The target is a DUF1653 domain-containing protein.

Target sequence: MDTYEVVGCWFRHYKGGLYKVIGEVIHTETEEKLVTYEDQDGVLWARPKEMFFGNVAIDGKEIKRFTKIK

Starting nanobody (VHH) sequence: EVQLLESGGGEVQPGGSLRLSCAASGFTFSTYAMSWYRQAPGKQREWVSVILADGDTFYAESVKGRFTISRDNAKNTLYLQMSSLRAEDTAVYYCAKVLSGEPSDGPPSDVYWGQGTLVTVKP

Modelled complex:
Amino acid sequence: MDTYEVVGCWFRHYKGGLYKVIGEVIHTETEEKLVTYEDQDGVLWARPKEMFFGNVAIDGKEIKRFTKIK
Amino acid sequence: EVQLLESGGGEVQPGGSLRLSCAASGFTFSTYAMSWYRQAPGKQREWVSVILADGDTFYAESVKGRFTISRDNAKNTLYLQMSSLRAEDTAVYYCAKVLSGEPSDGPPSDVYWGQGTLVTVKP
Repeated sequence: MDTYEVVGCWFRHYKGGLYKVIGEVIHTETEEKLVTYEDQDGVLWARPKEMFFGNVAIDGKEIKRFTKIK
Repeated sequence: EVQLLESGGGEVQPGGSLRLSCAASGFTFSTYAMSWYRQAPGKQREWVSVILADGDTFYAESVKGRFTISRDNAKNTLYLQMSSLRAEDTAVYYCAKVLSGEPSDGPPSDVYWGQGTLVTVKP
């Protein structure tokens, strides 16, 4: 997934929280790519790109950790 | 204390309309995104729609064009106008306050739930 294709888009975390993707950064120490995103209070968060666009296992099903809305 | 009280559920014929309401108290309603979820018998609770604090709206594909979410911040009330109802819309509908904070994996939900209101669309 190219993070920059979804900058400005809202995503729903599988637990129900809402976040807007703002970009992608590289962690200085680990060189890991991180998706950066903002919650409804304006707080900035980061998560490894593979986790952001990846799945979680819930009750034996694989679901997206973050699902793009609209 | 946060309270969410849904109302407006009932029985309706296919193609009919229904308006759900959710009275909210115990928080600053106007600053939070609010959403509707539903749970049909034997199924997992699923997201239906969300309205952001700024008024932007988003919908699950299965309801887009048939349901309209809205809010009245002066009355601390969330609405779901449902039209063109189908049997597959039968479910308990839940009002939810979208919480802010860390999007960690695991069991605490990022939403606060109401008690639900039953919508039955007759076959």

Nothing here was measured: all structures and outcomes come from computational prediction.

The first design swaps Gly101 to Met and Ser104 to Gln in the binder's CDR3 (numbering is sequential along each chain). In silico, the pair should lower affinity relative to the starting nanobody, which serves as the reference until a design improves on it. The Gly101 backbone hydrogen-bonds to target Tyr19, and Ser104 bonds to target Lys15 through both backbone and side chain. The variant has no reliable pose, so crowding by the longer side chains is only a possibility.

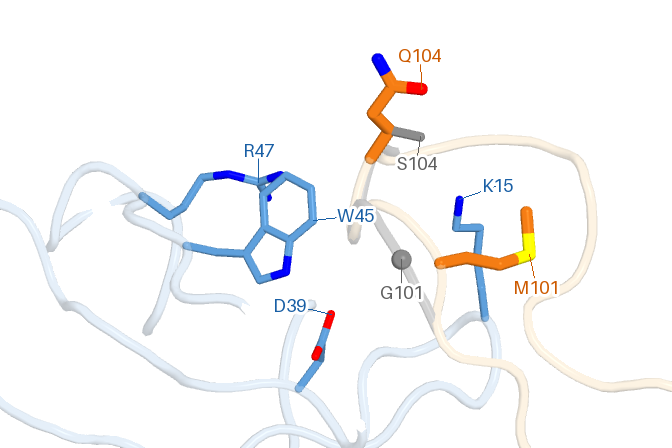
Gly101 to Met and Ser104 to Gln, with old side chains in gray, new ones in orange, and target Lys15, Asp39, Trp45 and Arg47 in blue. The close-ups each come from a single predicted structure, whose polar contacts are dashed; the discussion ignores those that don't recur across predictions.

With Pro108 to Trp and Ser109 to Gly in place, the binder is predicted to underperform the reference. Both original residues hydrogen-bond to target Lys15, the proline through its backbone. The new complex cannot be placed with confidence. Losing a proline and gaining a glycine may loosen this stretch of CDR3.

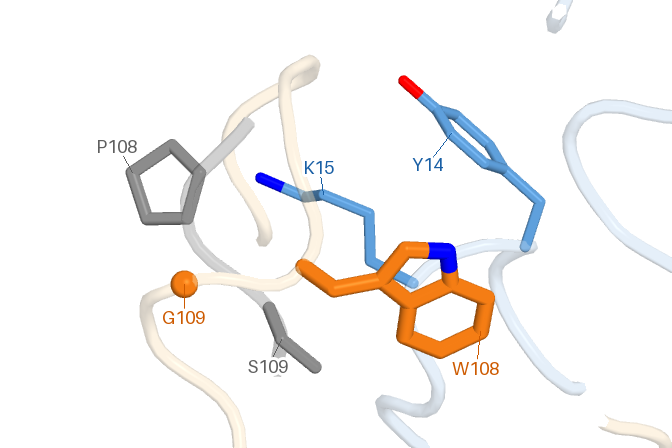
Pro108 to Trp and Ser109 to Gly, overlaid on the reference pose beside target Tyr14 and Lys15.

Under Pro103 to Met, modelled affinity moves downward. This CDR3 proline nestles among target His13, Tyr19, Tyr37, Trp45 and Phe66, while its backbone bonds to His13 and Arg47. Methionine yields no dependable pose, which suggests that the aromatic pocket prefers a compact ring to a long, flexible chain.

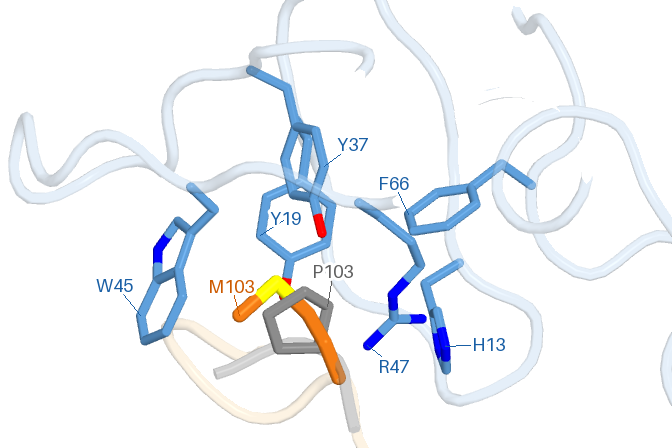
Pro103 to Met among target His13, Tyr19, Tyr37, Trp45, Arg47 and Phe66.

In CDR1, swapping Tyr32 to His and Ala33 to Gln is expected to lower affinity. Tyr32 only grazes target Gln40, and Ala33 bonds to that residue through its backbone. The variant's placement is uncertain, so the contacts do not show which swap is responsible.

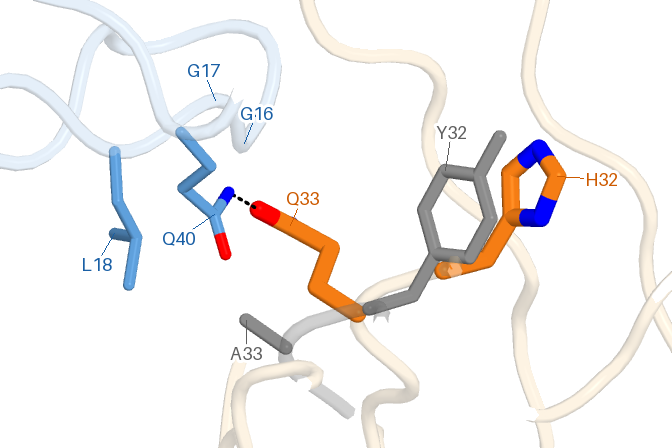
Tyr32 to His and Ala33 to Gln near target Gly16, Gly17, Leu18 and Gln40.

Carrying Ser100 to Asn and Glu102 to Pro, the binder roughly matches the reference in the prediction. Ser100 hydrogen-bonds to target Gln40 and Asp41, whereas Asn100 touches both but bonds only to Asp41. Proline rests on target Trp45 as glutamate does, and binder Val98 loses its backbone bond to Gln40. CDR3 seems to tolerate the pair, but the reference stays unchanged.

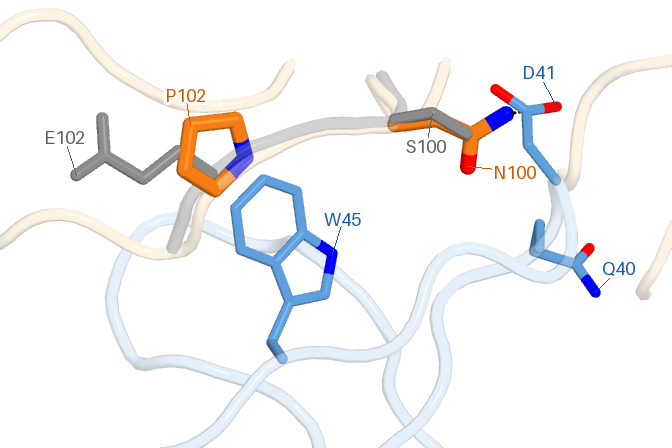
Ser100 to Asn and Glu102 to Pro beside target Gln40, Asp41 and Trp45.

When Phe58 is swapped to Arg in CDR2, computed affinity falls. The phenyl ring lies against target Trp10, Ile69 and Lys70, and no convincing pose emerges with arginine. A positive charge probably sits poorly on a largely nonpolar patch bordered by a lysine.

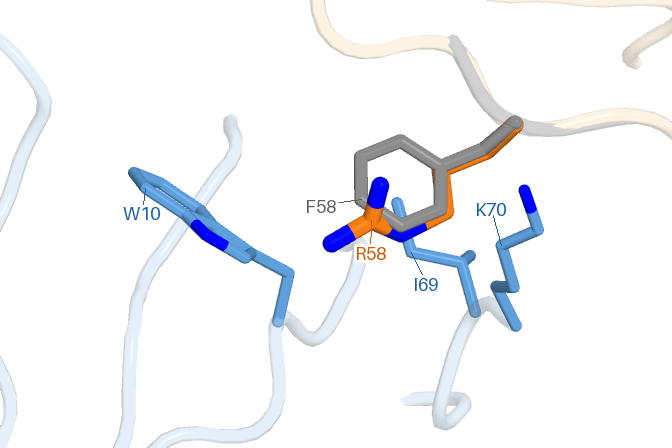
Phe58 to Arg, overlaid on the reference pose with target Trp10, Ile69 and Lys70.

In silico, Thr57 to Val should leave affinity about where it is. Neither residue makes a lasting contact with the target from this CDR2 position. A hydrogen bond appears elsewhere, between binder Ser100 and target Asp39, without evident benefit, and the swap is not kept.

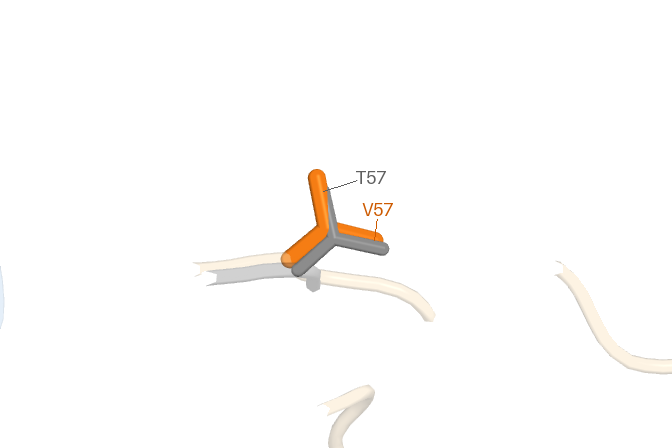
Thr57 to Val, with no target residue near enough to draw.

With Asp110 to Lys in CDR3, the binder is expected to fall short of the reference. Asp110 lies along target Lys15, Gly16 and Gly17, holding Lys15 by both a salt bridge and a bond between backbones. The variant has no trustworthy pose, plausibly because reversing the charge turns attraction into repulsion.

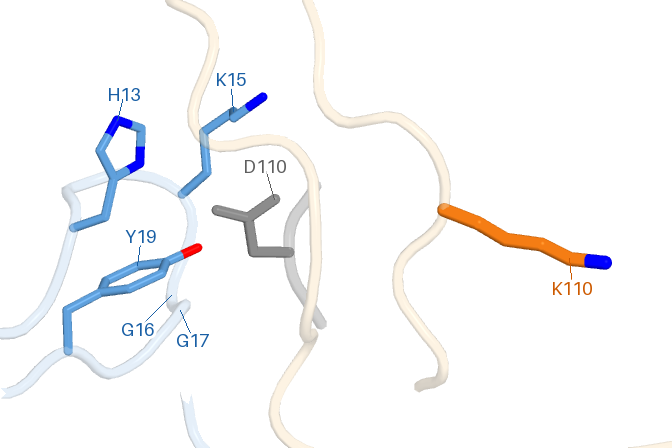
Asp110 to Lys, overlaid on the reference pose near target His13, Lys15, Gly16, Gly17 and Tyr19.

Under Val98 to Leu and Asp110 to Gly, predicted affinity declines. Val98 sits against target Gly17 and Leu18, with a backbone bond to Gln40. Leucine may crowd that spot, and glycine cannot form the salt bridge to target Lys15. The pose is unresolved, and the two effects cannot be separated.

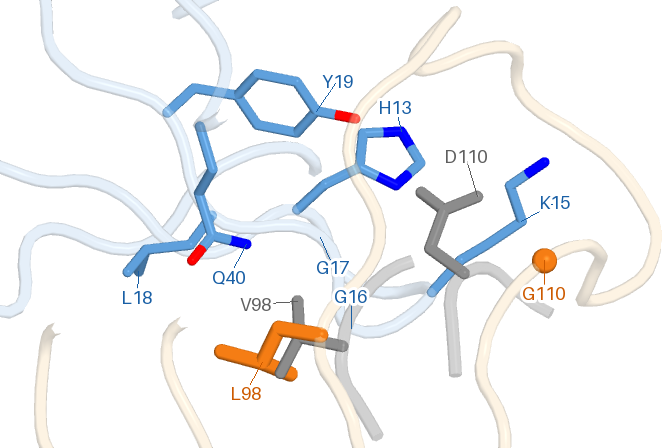
Val98 to Leu and Asp110 to Gly, with target residues including Lys15, Gly17, Leu18 and Gln40.

By computation, Ala33 to Phe together with Glu102 to Pro should raise affinity greatly. Phe33 keeps the backbone bond to target Gln40 and adds packing against Trp10, Leu18 and Gln40, while Pro102 preserves the contact with target Trp45. Three contacts lapse: binder Pro103 with Trp45, Asp110 with target Gly16, and the Ser104 side-chain bond to target Lys15. Covering nonpolar surface beyond alanine's reach is a plausible source of the gain, though neither swap is tested alone. This design becomes the reference.

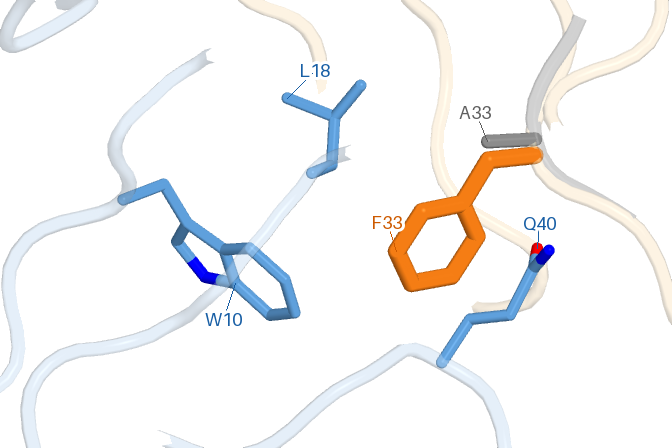
Ala33 to Phe against target Trp10, Leu18 and Gln40.

With Phe33 to Tyr in place, the modelled binder underperforms the new reference. Tyrosine meets the same target residues, Trp10, Leu18 and Gln40, and keeps the backbone bond, so the contacts do not explain the loss. Its hydroxyl may be costly to bury in a mostly nonpolar site.

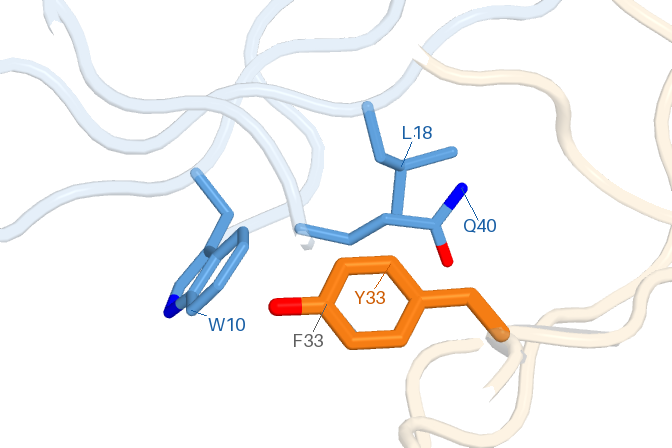
Phe33 to Tyr beside target Trp10, Leu18 and Gln40.

Under Val98 to Tyr and Ser100 to Phe, computed affinity drops sharply. Valine fits against target Gly17 and Leu18, and serine makes hydrogen bonds to target Gln40 and Asp41 that a phenyl ring cannot supply. No settled pose is found, and two aromatic rings may be more than this part of the interface can hold.

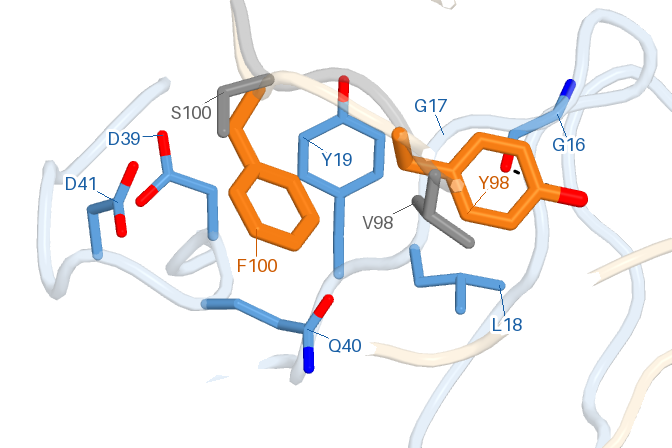
Val98 to Tyr and Ser100 to Phe near target Gly16 through Tyr19 and Asp39 through Asp41.

In silico, Ala53 to Lys with Pro107 to Gly should raise affinity. Ala53 in CDR2 has no stable partner, but the longer lysine reaches target Gln40, lying against it and bonding to its backbone. Binder position 107 only brushes target Lys15 with either residue, and neighboring Pro108 loses its backbone bond to that lysine. The added reach may explain the gain, although a contribution from glycine cannot be excluded. Both swaps pass into the reference.

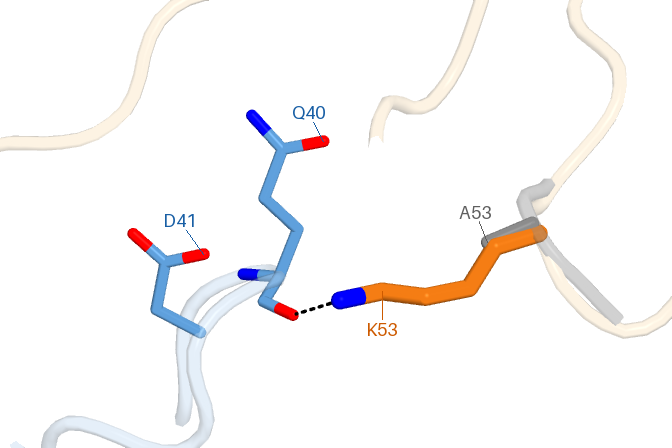
Ala53 to Lys beside target Gln40 and Asp41.

With Tyr32 to Phe, the binder is predicted to be about level with the reference. Either ring makes only glancing contact with target Gln40, so the hydroxyl appears to matter little. The reference keeps tyrosine.

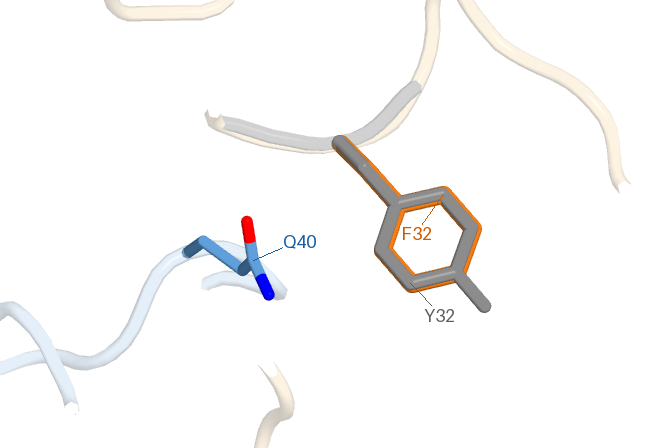
Tyr32 to Phe next to target Gln40.

Under Val98 to Trp, modelled affinity moves steeply downward. Tryptophan gives up valine's packing against target Gly17 and Leu18 and its backbone bond to Gln40, and lies instead against Asp39, Gln40 and Asp41. Binder Lys53 loses its packing with Gln40, Ser100 its bond to Gln40, and framework Lys64 a bond to the backbone of target Lys70. The indole seems too large for the site, disturbing contacts well beyond it.

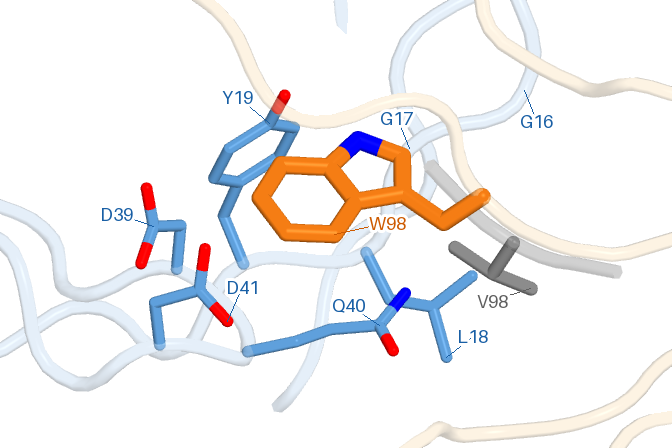
Val98 to Trp with target Gly16 through Tyr19 and Asp39 through Asp41.

Swapping Leu99 to Tyr and Val111 to Gln in CDR3 is expected to lower affinity substantially. Leu99 skims target Gly17 and Gln40, whereas Tyr99 forms a backbone bond to Gln40. Gln111 touches target Gly16 as valine does. Elsewhere, binder Ser100 trades its hydrogen bond to Gln40 for simple packing, and Lys64 and Asp110 lose their bonds to the backbones of target Lys70 and Lys15, respectively. These losses probably outweigh the new bond.

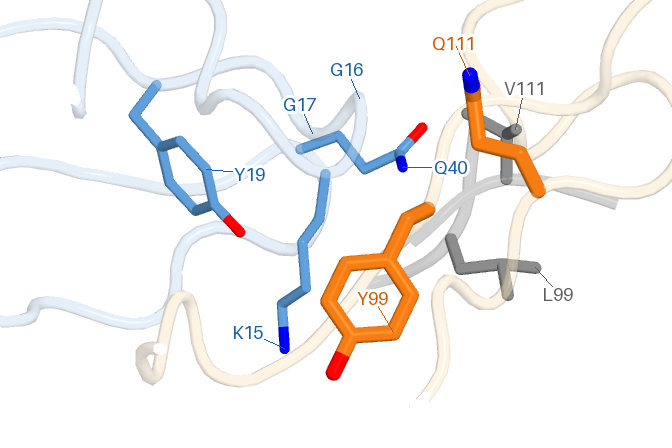
Leu99 to Tyr and Val111 to Gln near target Lys15, Gly16, Gly17, Tyr19 and Gln40.

With Tyr32 to Phe and Leu99 to Tyr in place, the binder trails the reference in the prediction. Position 32 stays at the fringe of target Gln40, and Tyr99 again replaces light contact with a backbone bond to that residue. Since Tyr32 to Phe is neutral alone, Tyr99 is the likely cause, although its contacts do not reveal why.

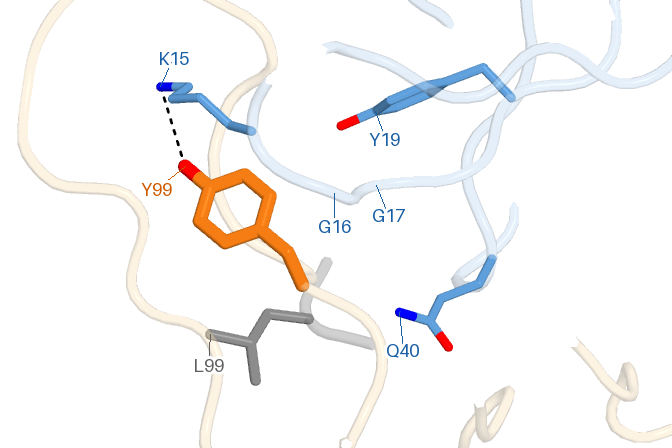
Leu99 to Tyr near target Lys15, Gly16, Gly17, Tyr19 and Gln40.

Under Ser109 to Asp, predicted affinity moves upward. Serine's hydrogen bond to the backbone of target Lys15 gives way to a salt bridge with its side chain, and this charge pairing probably drives the gain. Other CDR3 contacts shift as well: Gly101 gains a backbone bond to target Asp39, Pro103 packs against target Arg47, and Asp105 bonds to target His13. Backbone bonds from Pro103 to His13, and from binder Ser104 and Gly106 to Lys15, disappear. This design becomes the reference.

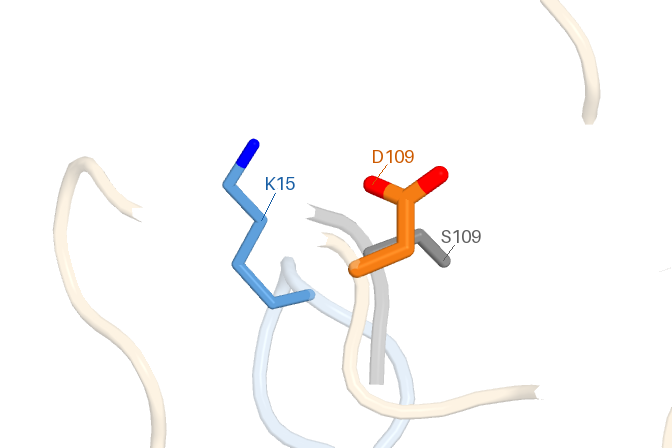
Ser109 to Asp beside target Lys15.

In silico, Leu99 to Tyr with Asp105 to Asn should lower affinity severely. Asp105 forms salt bridges with target Arg47 and Arg65 and a hydrogen bond to His13, but neutral asparagine holds no persistent contact. Tyr99 again bonds through its backbone to target Gln40, as binder Ser100 exchanges its bond there for packing. Binder Lys64 also loses its bond to target Lys70, and Pro103 its packing against Arg47. The missing charge probably matters, but Tyr99 appears unfavorable already, so the loss cannot be assigned to one swap.

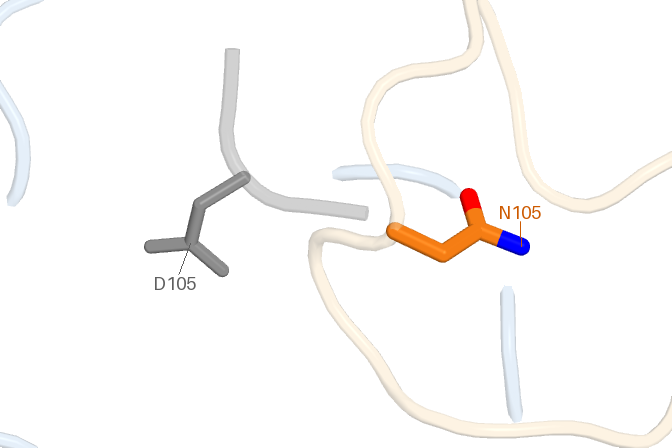
Asp105 to Asn, with the reference binder overlaid on the new pose and no target residue near enough to draw.

The best design overall carries Ala33 to Phe, Ala53 to Lys, Glu102 to Pro, Pro107 to Gly and Ser109 to Asp. It is predicted to bind far better than the starting nanobody, and its interface is modelled with confidence.

Its sequence: EVQLLESGGGEVQPGGSLRLSCAASGFTFSTYFMSWYRQAPGKQREWVSVILKDGDTFYAESVKGRFTISRDNAKNTLYLQMSSLRAEDTAVYYCAKVLSGPPSDGGPDDVYWGQGTLVTVKP

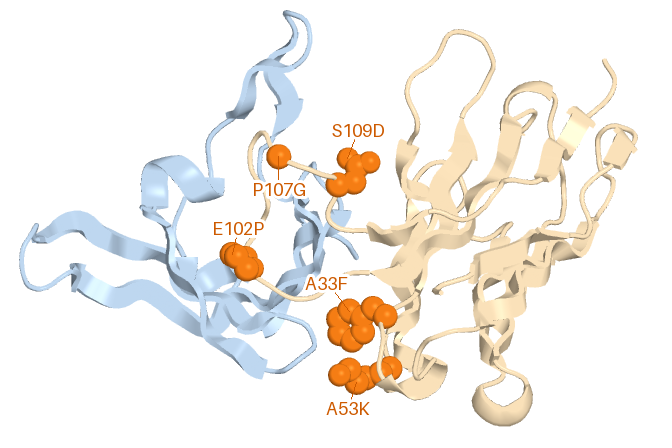
The whole final complex, with the target in pale blue, the binder in pale orange and side chains that differ from the start as orange spheres.

The predictions favor a binder that covers target Trp10, Leu18 and Ile69 with nonpolar side chains, here Phe33, Trp47, Val50, Leu52 and Phe58. Phenylalanine is preferred to tyrosine at position 33 and to arginine at 58. Target Gln40 and Asp41 suit polar partners: binder Ser100 hydrogen-bonds to both, and in the final complex Lys53 bonds to the Gln40 backbone and forms a salt bridge with Asp41.

In CDR3, the predictions favor compact residues and well-placed negative charge. Val98 fits against target Leu18, Pro102 rests on target Trp45, and Pro103 occupies the aromatic pocket. Asp105 pairs with target Arg47 and Arg65, while Asp109 and Asp110 hold target Lys15. The changes to avoid are larger side chains at 98, tyrosine at 99, methionine at 103 and a positive charge at 110, and designs that remove the acid at 105 or 110 alongside another swap also fare poorly. Conservative swaps at binder positions 32 and 57 are tolerated but bring no predicted gain.